The target is Surfeit locus protein 2 from Mesangiospermae, possibly a single domain of it.

Target sequence: MAKKEEEENKGKEGGNLLGPPTFKEIDNGRFKCLETGHELLAHAMDSYAQSKHCRLGLIDAALTQNKPPLNMFKQDPLCRSKLICKLTGVTVNKSEEHIWKHINGKRFLSKLEQKEAEKETPNGMVEEKSEQTPQKNVKA

Starting minibinder: QQHRRSSRRERMRRIIRKYRIMVRLLYRMLRVNNGGEPSPEQIEEVEEIARNRLISRLEKLAAAQ

Folding the sequences together gives this model.
Amino acid sequence: MAKKEEEENKGKEGGNLLGPPTFKEIDNGRFKCLETGHELLAHAMDSYAQSKHCRLGLIDAALTQNKPPLNMFKQDPLCRSKLICKLTGVTVNKSEEHIWKHINGKRFLSKLEQKEAEKETPNGMVEEKSEQTPQKNVKA
Amino acid sequence: QQHRRSSRRERMRRIIRKYRIMVRLLYRMLRVNNGGEPSPEQIEEVEEIARNRLISRLEKLAAAQ
Repeated sequence: MAKKEEEENKGKEGGNLLGPPTFKEIDNGRFKCLETGHELLAHAMDSYAQSKHCRLGLIDAALTQNKPPLNMFKQDPLCRSKLICKLTGVTVNKSEEHIWKHINGKRFLSKLEQKEAEKETPNGMVEEKSEQTPQKNVKA
Repeated sequence: QQHRRSSRRERMRRIIRKYRIMVRLLYRMLRVNNGGEPSPEQIEEVEEIARNRLISRLEKLAAAQ
């Protein structure tokens, strides 16, 4: 059983959830991070990309753009270091690791499944699920 | 010794499985949030996020020898 590998993946899997920042050369040897506006030299790009300032800036950009998985979150108006999950109502630390852990967690997945089941109800709000859903064993 | 080959193949398979699970999860979040079909642009965003993580995990596996 690979239980330790699951926990290790959970802890480290969230670290670069939003990928690298976008750098654009603005002068010979000078670059600008488009997500944060920070300017730097090429030799500082790797350390900046891992900095808290950069990672928080990527989260803020994704929130503004409604980019998944941040489309499921909003800024906590009472605490700058927290997000609120729109699906569960749970407050989550504003970091890629905690975001990843939350969306893979039982509370989030259960609520997601519940919402999906509500949309499968044939009450006229379902778009065009034909009524010919395969009944579970019409043909025994 | 003979576990070496099996362990690497098992880790590779697990990486690919997690990639597929991530794509599905992000897509499910789009469908619930939109209340309908995701746009082609939204699908591309999901695939890019998942692909970036797949590539990162594969690079880590290759570097771990």

All structures here are predicted, and every change in binding is computed from them rather than measured.

## Variant 1: Leu25Phe

Leu25, on the binder's first helix, rests against the target's Ile103. Swapping it for phenylalanine is predicted to be strongly deleterious. No reliable binding pose emerges, which suggests that the rigid ring does not fit where leucine does. The starting design remains the incumbent, the best so far.

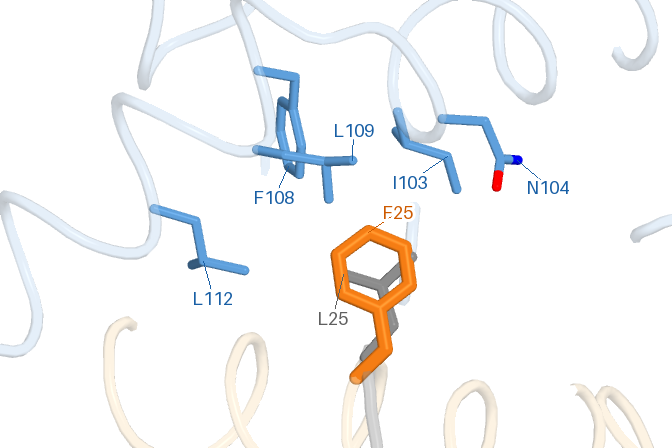
Leu25Phe near the target's Ile103 and Leu109, with the old side chain in gray, the new one in orange and target residues in blue. The close-ups each come from a single predicted structure, whose polar contacts are dashed; the discussion ignores those that don't recur across predictions.

## Variant 2: Val46Thr

On the second helix, Val46Thr changes a residue that only grazes the target's Pro68. The mutation is predicted to be neutral. Threonine, similar in shape but polar, keeps the same glancing contact, which probably contributes little either way.

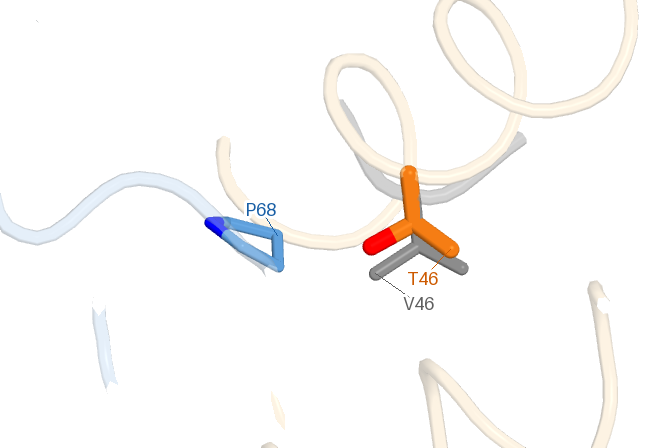
Val46Thr beside the target's Pro68.

## Variant 3: Leu25Thr and Asn33Tyr

Leu25 touches the target's Ile103, while Asn33, further along the first helix, hydrogen-bonds to the target's Asn71 backbone and meets its Met72. With both mutations, predicted affinity decreases.

The binder shifts, putting Thr25 against target Leu109 and Tyr33 against target Asn71 and Met72. The hydrogen bond disappears, as does binder Leu26's contact with target Pro69. Either mutation could be responsible.

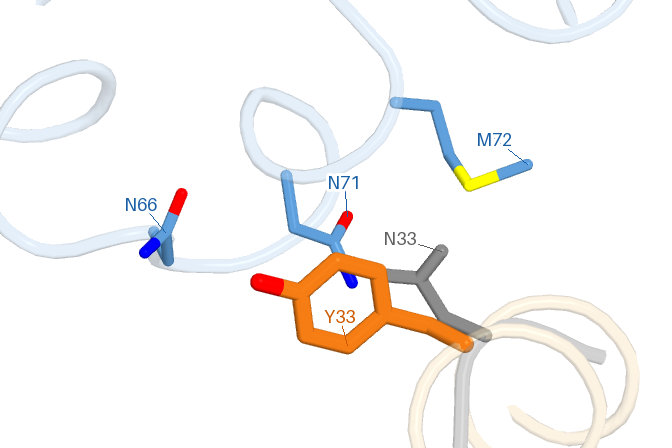
Asn33Tyr with the target's Asn66, Asn71 and Met72.

## Variant 4: Leu25Ile and Arg53Leu

This pair alters Leu25, next to target Ile103, and the second helix's Arg53, which holds target Glu13 through a salt bridge and a hydrogen bond to its backbone. The modelled interaction gets weaker.

Ile25 now meets the target's Asn104 and Leu109, and Leu53 its Gly14 and Leu17. Binder positions 53 and 57 both lose salt bridges to Glu13, though binder Lys18 gains one. This variant alone cannot separate the two mutations.

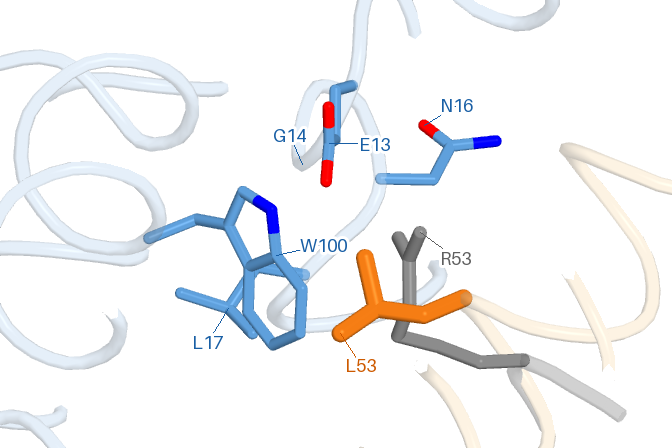
Arg53Leu among the target's Glu13, Gly14 and Leu17.

## Variant 5: Leu30Ile and Arg53Ile

Leu30, on the first helix, lies against target Pro68, and Arg53 pairs with target Glu13. Changing both to isoleucine is expected to enhance affinity, and this variant becomes the incumbent.

Ile30 stays on Pro68. Ile53 gives up the salt bridge but still touches Glu13 and reaches the target's Leu17 and Trp100. Elsewhere, binder Glu48 forms a salt bridge with target Lys67, and binder Leu25 trades target Ile103 for Leu109. Covering the hydrophobic Leu17 and Trp100 is a plausible source of the gain, although neither mutation is tested alone.

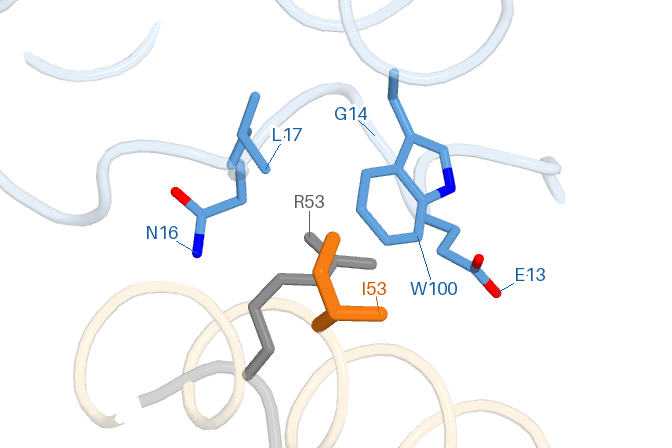
Arg53Ile with the target's Glu13, Leu17 and Trp100.

## Variant 6: Arg28Phe and Glu45Leu

The first helix's Arg28 lies along target Leu112 and forms a salt bridge with target Glu116. The second helix's Glu45 touches target Lys67 and Pro68. When both become hydrophobic, predicted affinity decreases sharply.

The binder can no longer be placed with confidence. Each mutation removes a charge near an opposite one on the target, so lost electrostatic attraction may be the cause.

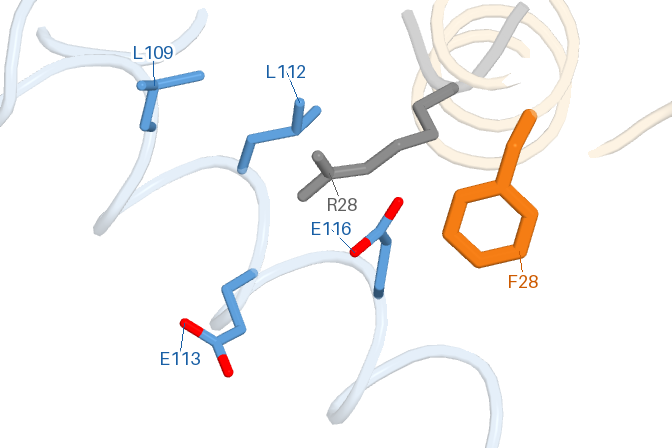
Arg28Phe, superimposed on the incumbent's pose, near the target's Leu112 and Glu116.

## Variant 7: Ser56Phe

Ser56, on the second helix, just brushes the target's Glu13. Phenylalanine here is predicted to be beneficial, and it joins Ile30 and Ile53 in the incumbent.

The ring lies against the target's Lys12 and Glu13. Both residues carry their charges at the ends of hydrocarbon stems, which probably offer a packing surface that serine is too short to use.

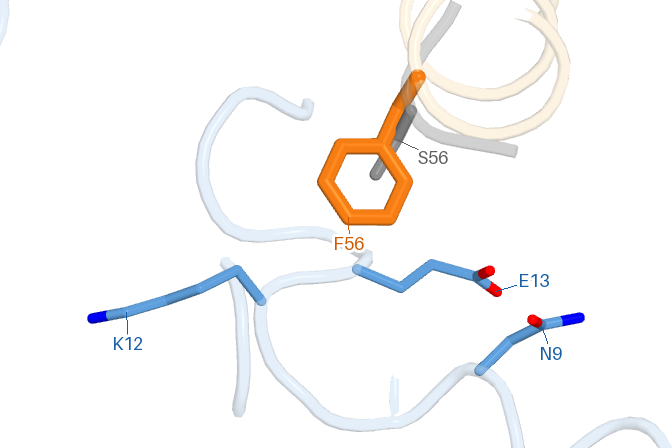
Ser56Phe beside the target's Asn9, Lys12 and Glu13.

## Variant 8: Leu25Ile

Leu25, now resting on target Leu109, becomes isoleucine with no accompanying mutation. The variant is far inferior by the score.

Ile25 still touches Leu109, but its neighbor Leu26 loses target Pro69. Isoleucine has the same atoms as leucine and branches closer to the backbone, so shape seems to matter here beyond hydrophobicity.

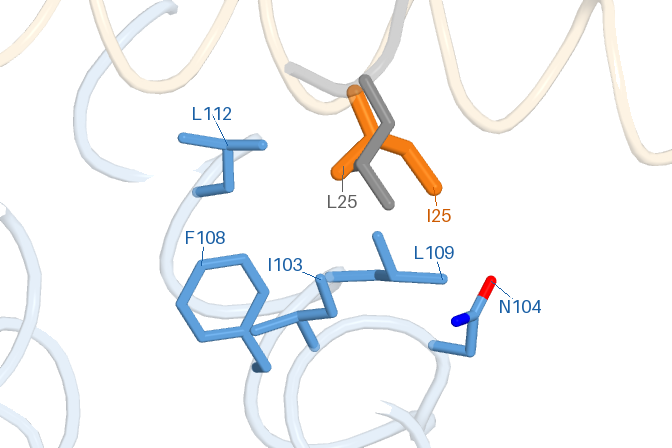
Leu25Ile among the target's Ile103, Phe108 and Leu109.

## Variant 9: His3Tyr

His3, near the start of the first helix, has no lasting contact with the target. Replacing it with tyrosine leaves predicted affinity about the same. Tyrosine finds no partner either, presumably because it is too far away, and the incumbent stays.

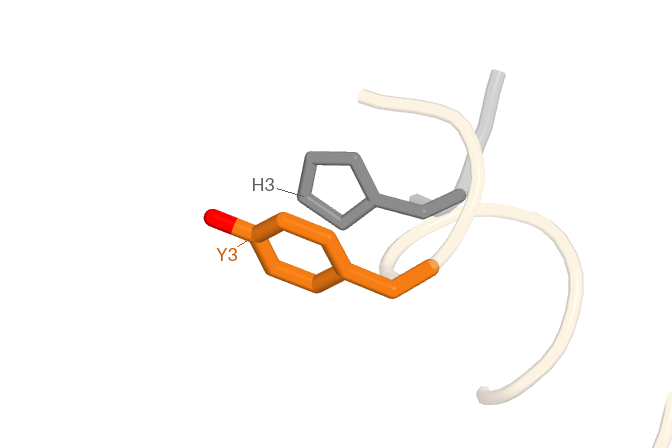
His3Tyr, with no target residue near enough to show.

## Variant 10: Ile49Val

Ile49, on the second helix, sits among the target's Leu17, Leu18, Lys67 and Pro69. Trimming it to valine is predicted to be neutral, so isoleucine stays. Val49 keeps Leu17 and Pro69, suggesting that the contacts with Leu18 and Lys67 add little.

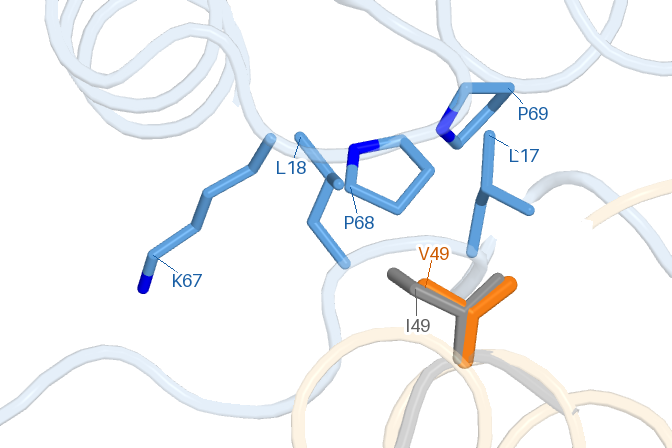
Ile49Val with the target's Leu17, Leu18, Lys67 and Pro69.

## Variant 11: Arg14Ile and Leu25Glu

Both mutations fall on the first helix, where Arg14 has no stable partner in the incumbent and Leu25 touches target Leu109. The modelled interaction gets much weaker.

The binder adopts a different pose, with Glu25 against target Leu112 and salt-bridged to target Lys115. Ile14 stays unengaged. The likelier cause is the charge placed at a hydrophobic contact, and a new salt bridge need not mean a better interface.

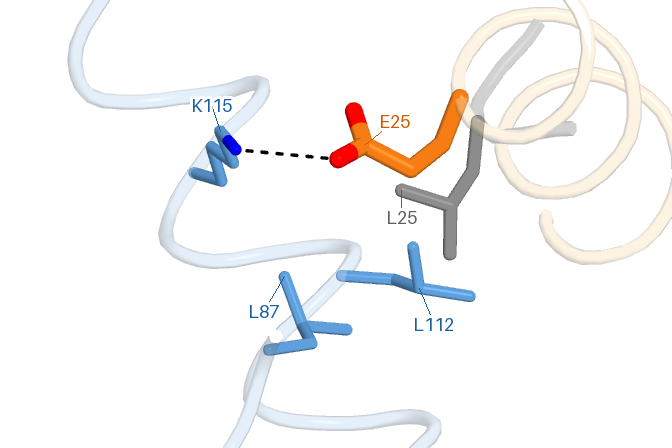
Leu25Glu near the target's Leu87, Leu112 and Lys115, with the old binder superimposed on the new pose.

## Variant 12: Phe56Trp

Phe56Trp enlarges the ring lying on the target's Lys12 and Glu13. Predicted affinity holds steady, and phenylalanine is retained. Tryptophan keeps those contacts and adds target Asn9 and Asn16, but the smaller ring apparently covers the useful surface already.

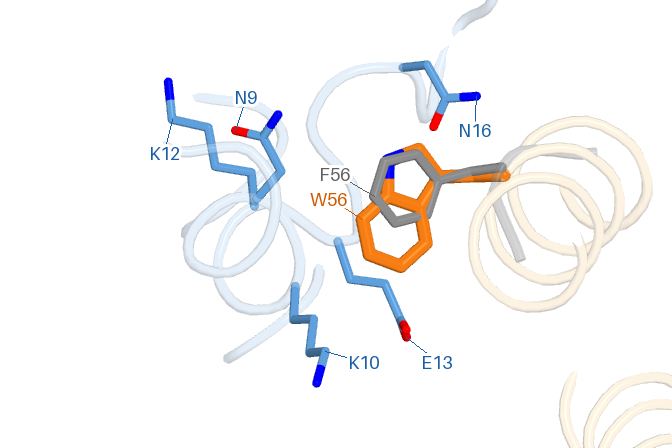
Phe56Trp with the target's Asn9, Lys12, Glu13 and Asn16.

## Variant 13: Val32Tyr and Asn52Trp

Val32, on the first helix, nestles against target Leu112, Lys115 and Glu116. Asn52, on the second, touches target Leu17 and hydrogen-bonds to its backbone. Making both aromatic is expected to reduce affinity greatly.

Tyr32 extends to target Met72 and Leu87, while Trp52 loses the hydrogen bond and meets target Gly19 and Pro20. Binder Ile49 also parts from target Leu18 and Pro69. One or both rings may be too bulky for the helices to settle closely.

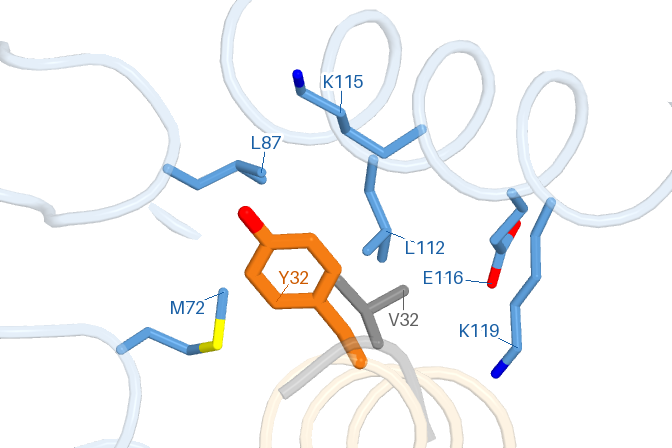
Val32Tyr among the target's Met72, Leu87, Leu112 and Lys115.

## Variant 14: Arg14Lys and Met29Leu

On the first helix, Arg14 makes no consistent contact, whereas Met29 is surrounded by target Pro69, Met72, Ile103 and Phe108. Together these mutations are predicted to be neutral, and neither is kept.

Lys14 remains unengaged. Leu29 exchanges target Ile103 for Leu112, and its backbone hydrogen-bonds to target Asn71. The pocket seems to accept another hydrophobic side chain of similar size.

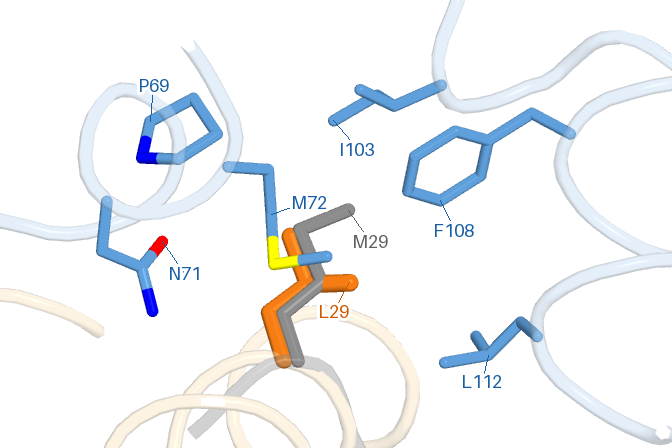
Met29Leu with the target's Pro69, Met72, Ile103 and Phe108.

## Variant 15: Leu25Phe and Ile49Val

This variant enlarges Leu25, next to target Leu109, and shortens Ile49, next to target Leu17, Leu18, Lys67 and Pro69. By the score, it is far inferior to the incumbent.

The pose changes, taking Phe25 to target Met72, Leu87 and Leu112 and leaving Val49 with only Pro69. Given how each mutation fares alone, phenylalanine is the probable cause.

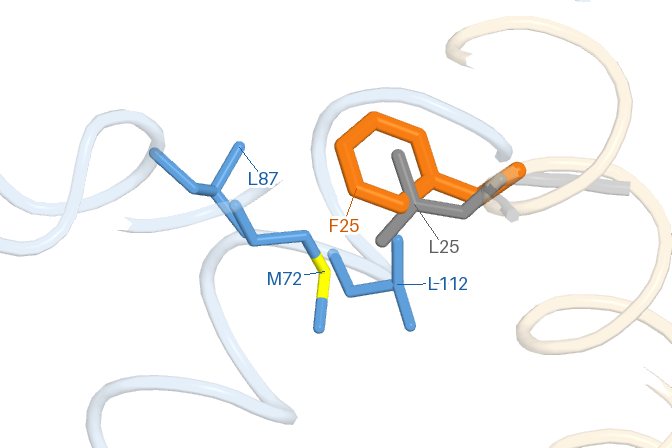
Leu25Phe near the target's Met72, Leu87 and Leu112, with the old binder overlaid on the new pose.

## Variant 16: Asn33Asp

In the incumbent, Asn33 only skims the target's Asn66, Asn71, Met72 and Lys86. With aspartate there, the modelled interaction is about as strong, and the mutation is not adopted. Asp33 gains a hydrogen bond to Asn66 and a salt bridge with Lys86, perhaps offset by the cost of stripping water from its charge.

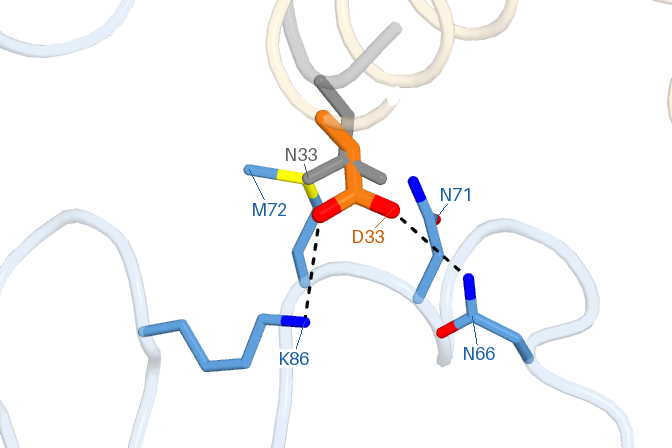
Asn33Asp beside the target's Asn66 and Lys86.

## The resulting design

The best design is variant 7, which carries Leu30Ile, Arg53Ile and Ser56Phe. Its predicted affinity is far higher than the starting design's, and its interface is modelled with confidence.

Final sequence: QQHRRSSRRERMRRIIRKYRIMVRLLYRMIRVNNGGEPSPEQIEEVEEIARNILIFRLEKLAAAQ

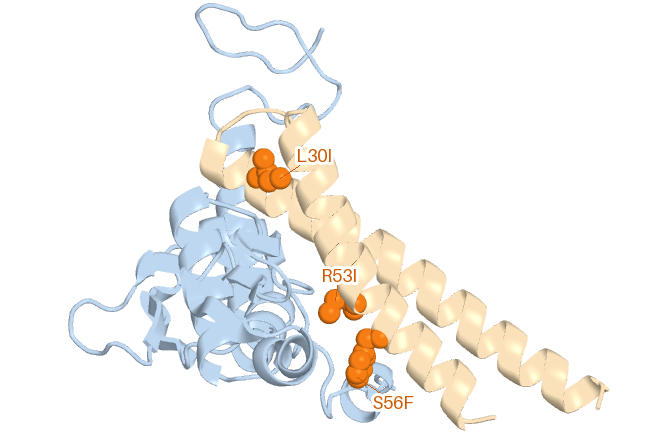
The final complex, with the target in pale blue, the binder in pale orange and the mutated side chains as orange spheres.

## What this target wants

On the binder's first helix, the predictions favor a hydrophobic face of Met22, Leu25, Leu26, Met29, Ile30 and Val32. It covers the target's Pro68, Pro69 and Met72 and the helical surface from Trp100 to Leu112. Position 29 appears to accept methionine or leucine, but position 25 is best left as leucine, since every variant that replaces it lowers predicted affinity.

On the second helix, they favor isoleucine or valine at 49, isoleucine at 53 (tested alongside Ile30) against target Leu17 and Trp100, and an aromatic ring at 56 over target Lys12 and Glu13. The modelled interface also has salt bridges from binder Arg28, Glu48 and Arg57 to target Glu116, Lys67 and Glu13, respectively, and a hydrogen bond from binder Asn52 to the target's Leu17 backbone.

The predictions argue against making binder positions 28 and 45 hydrophobic together, and against placing large rings at both 32 and 52. They reward added bulk at position 56, where a small residue leaves nearby target surface uncovered.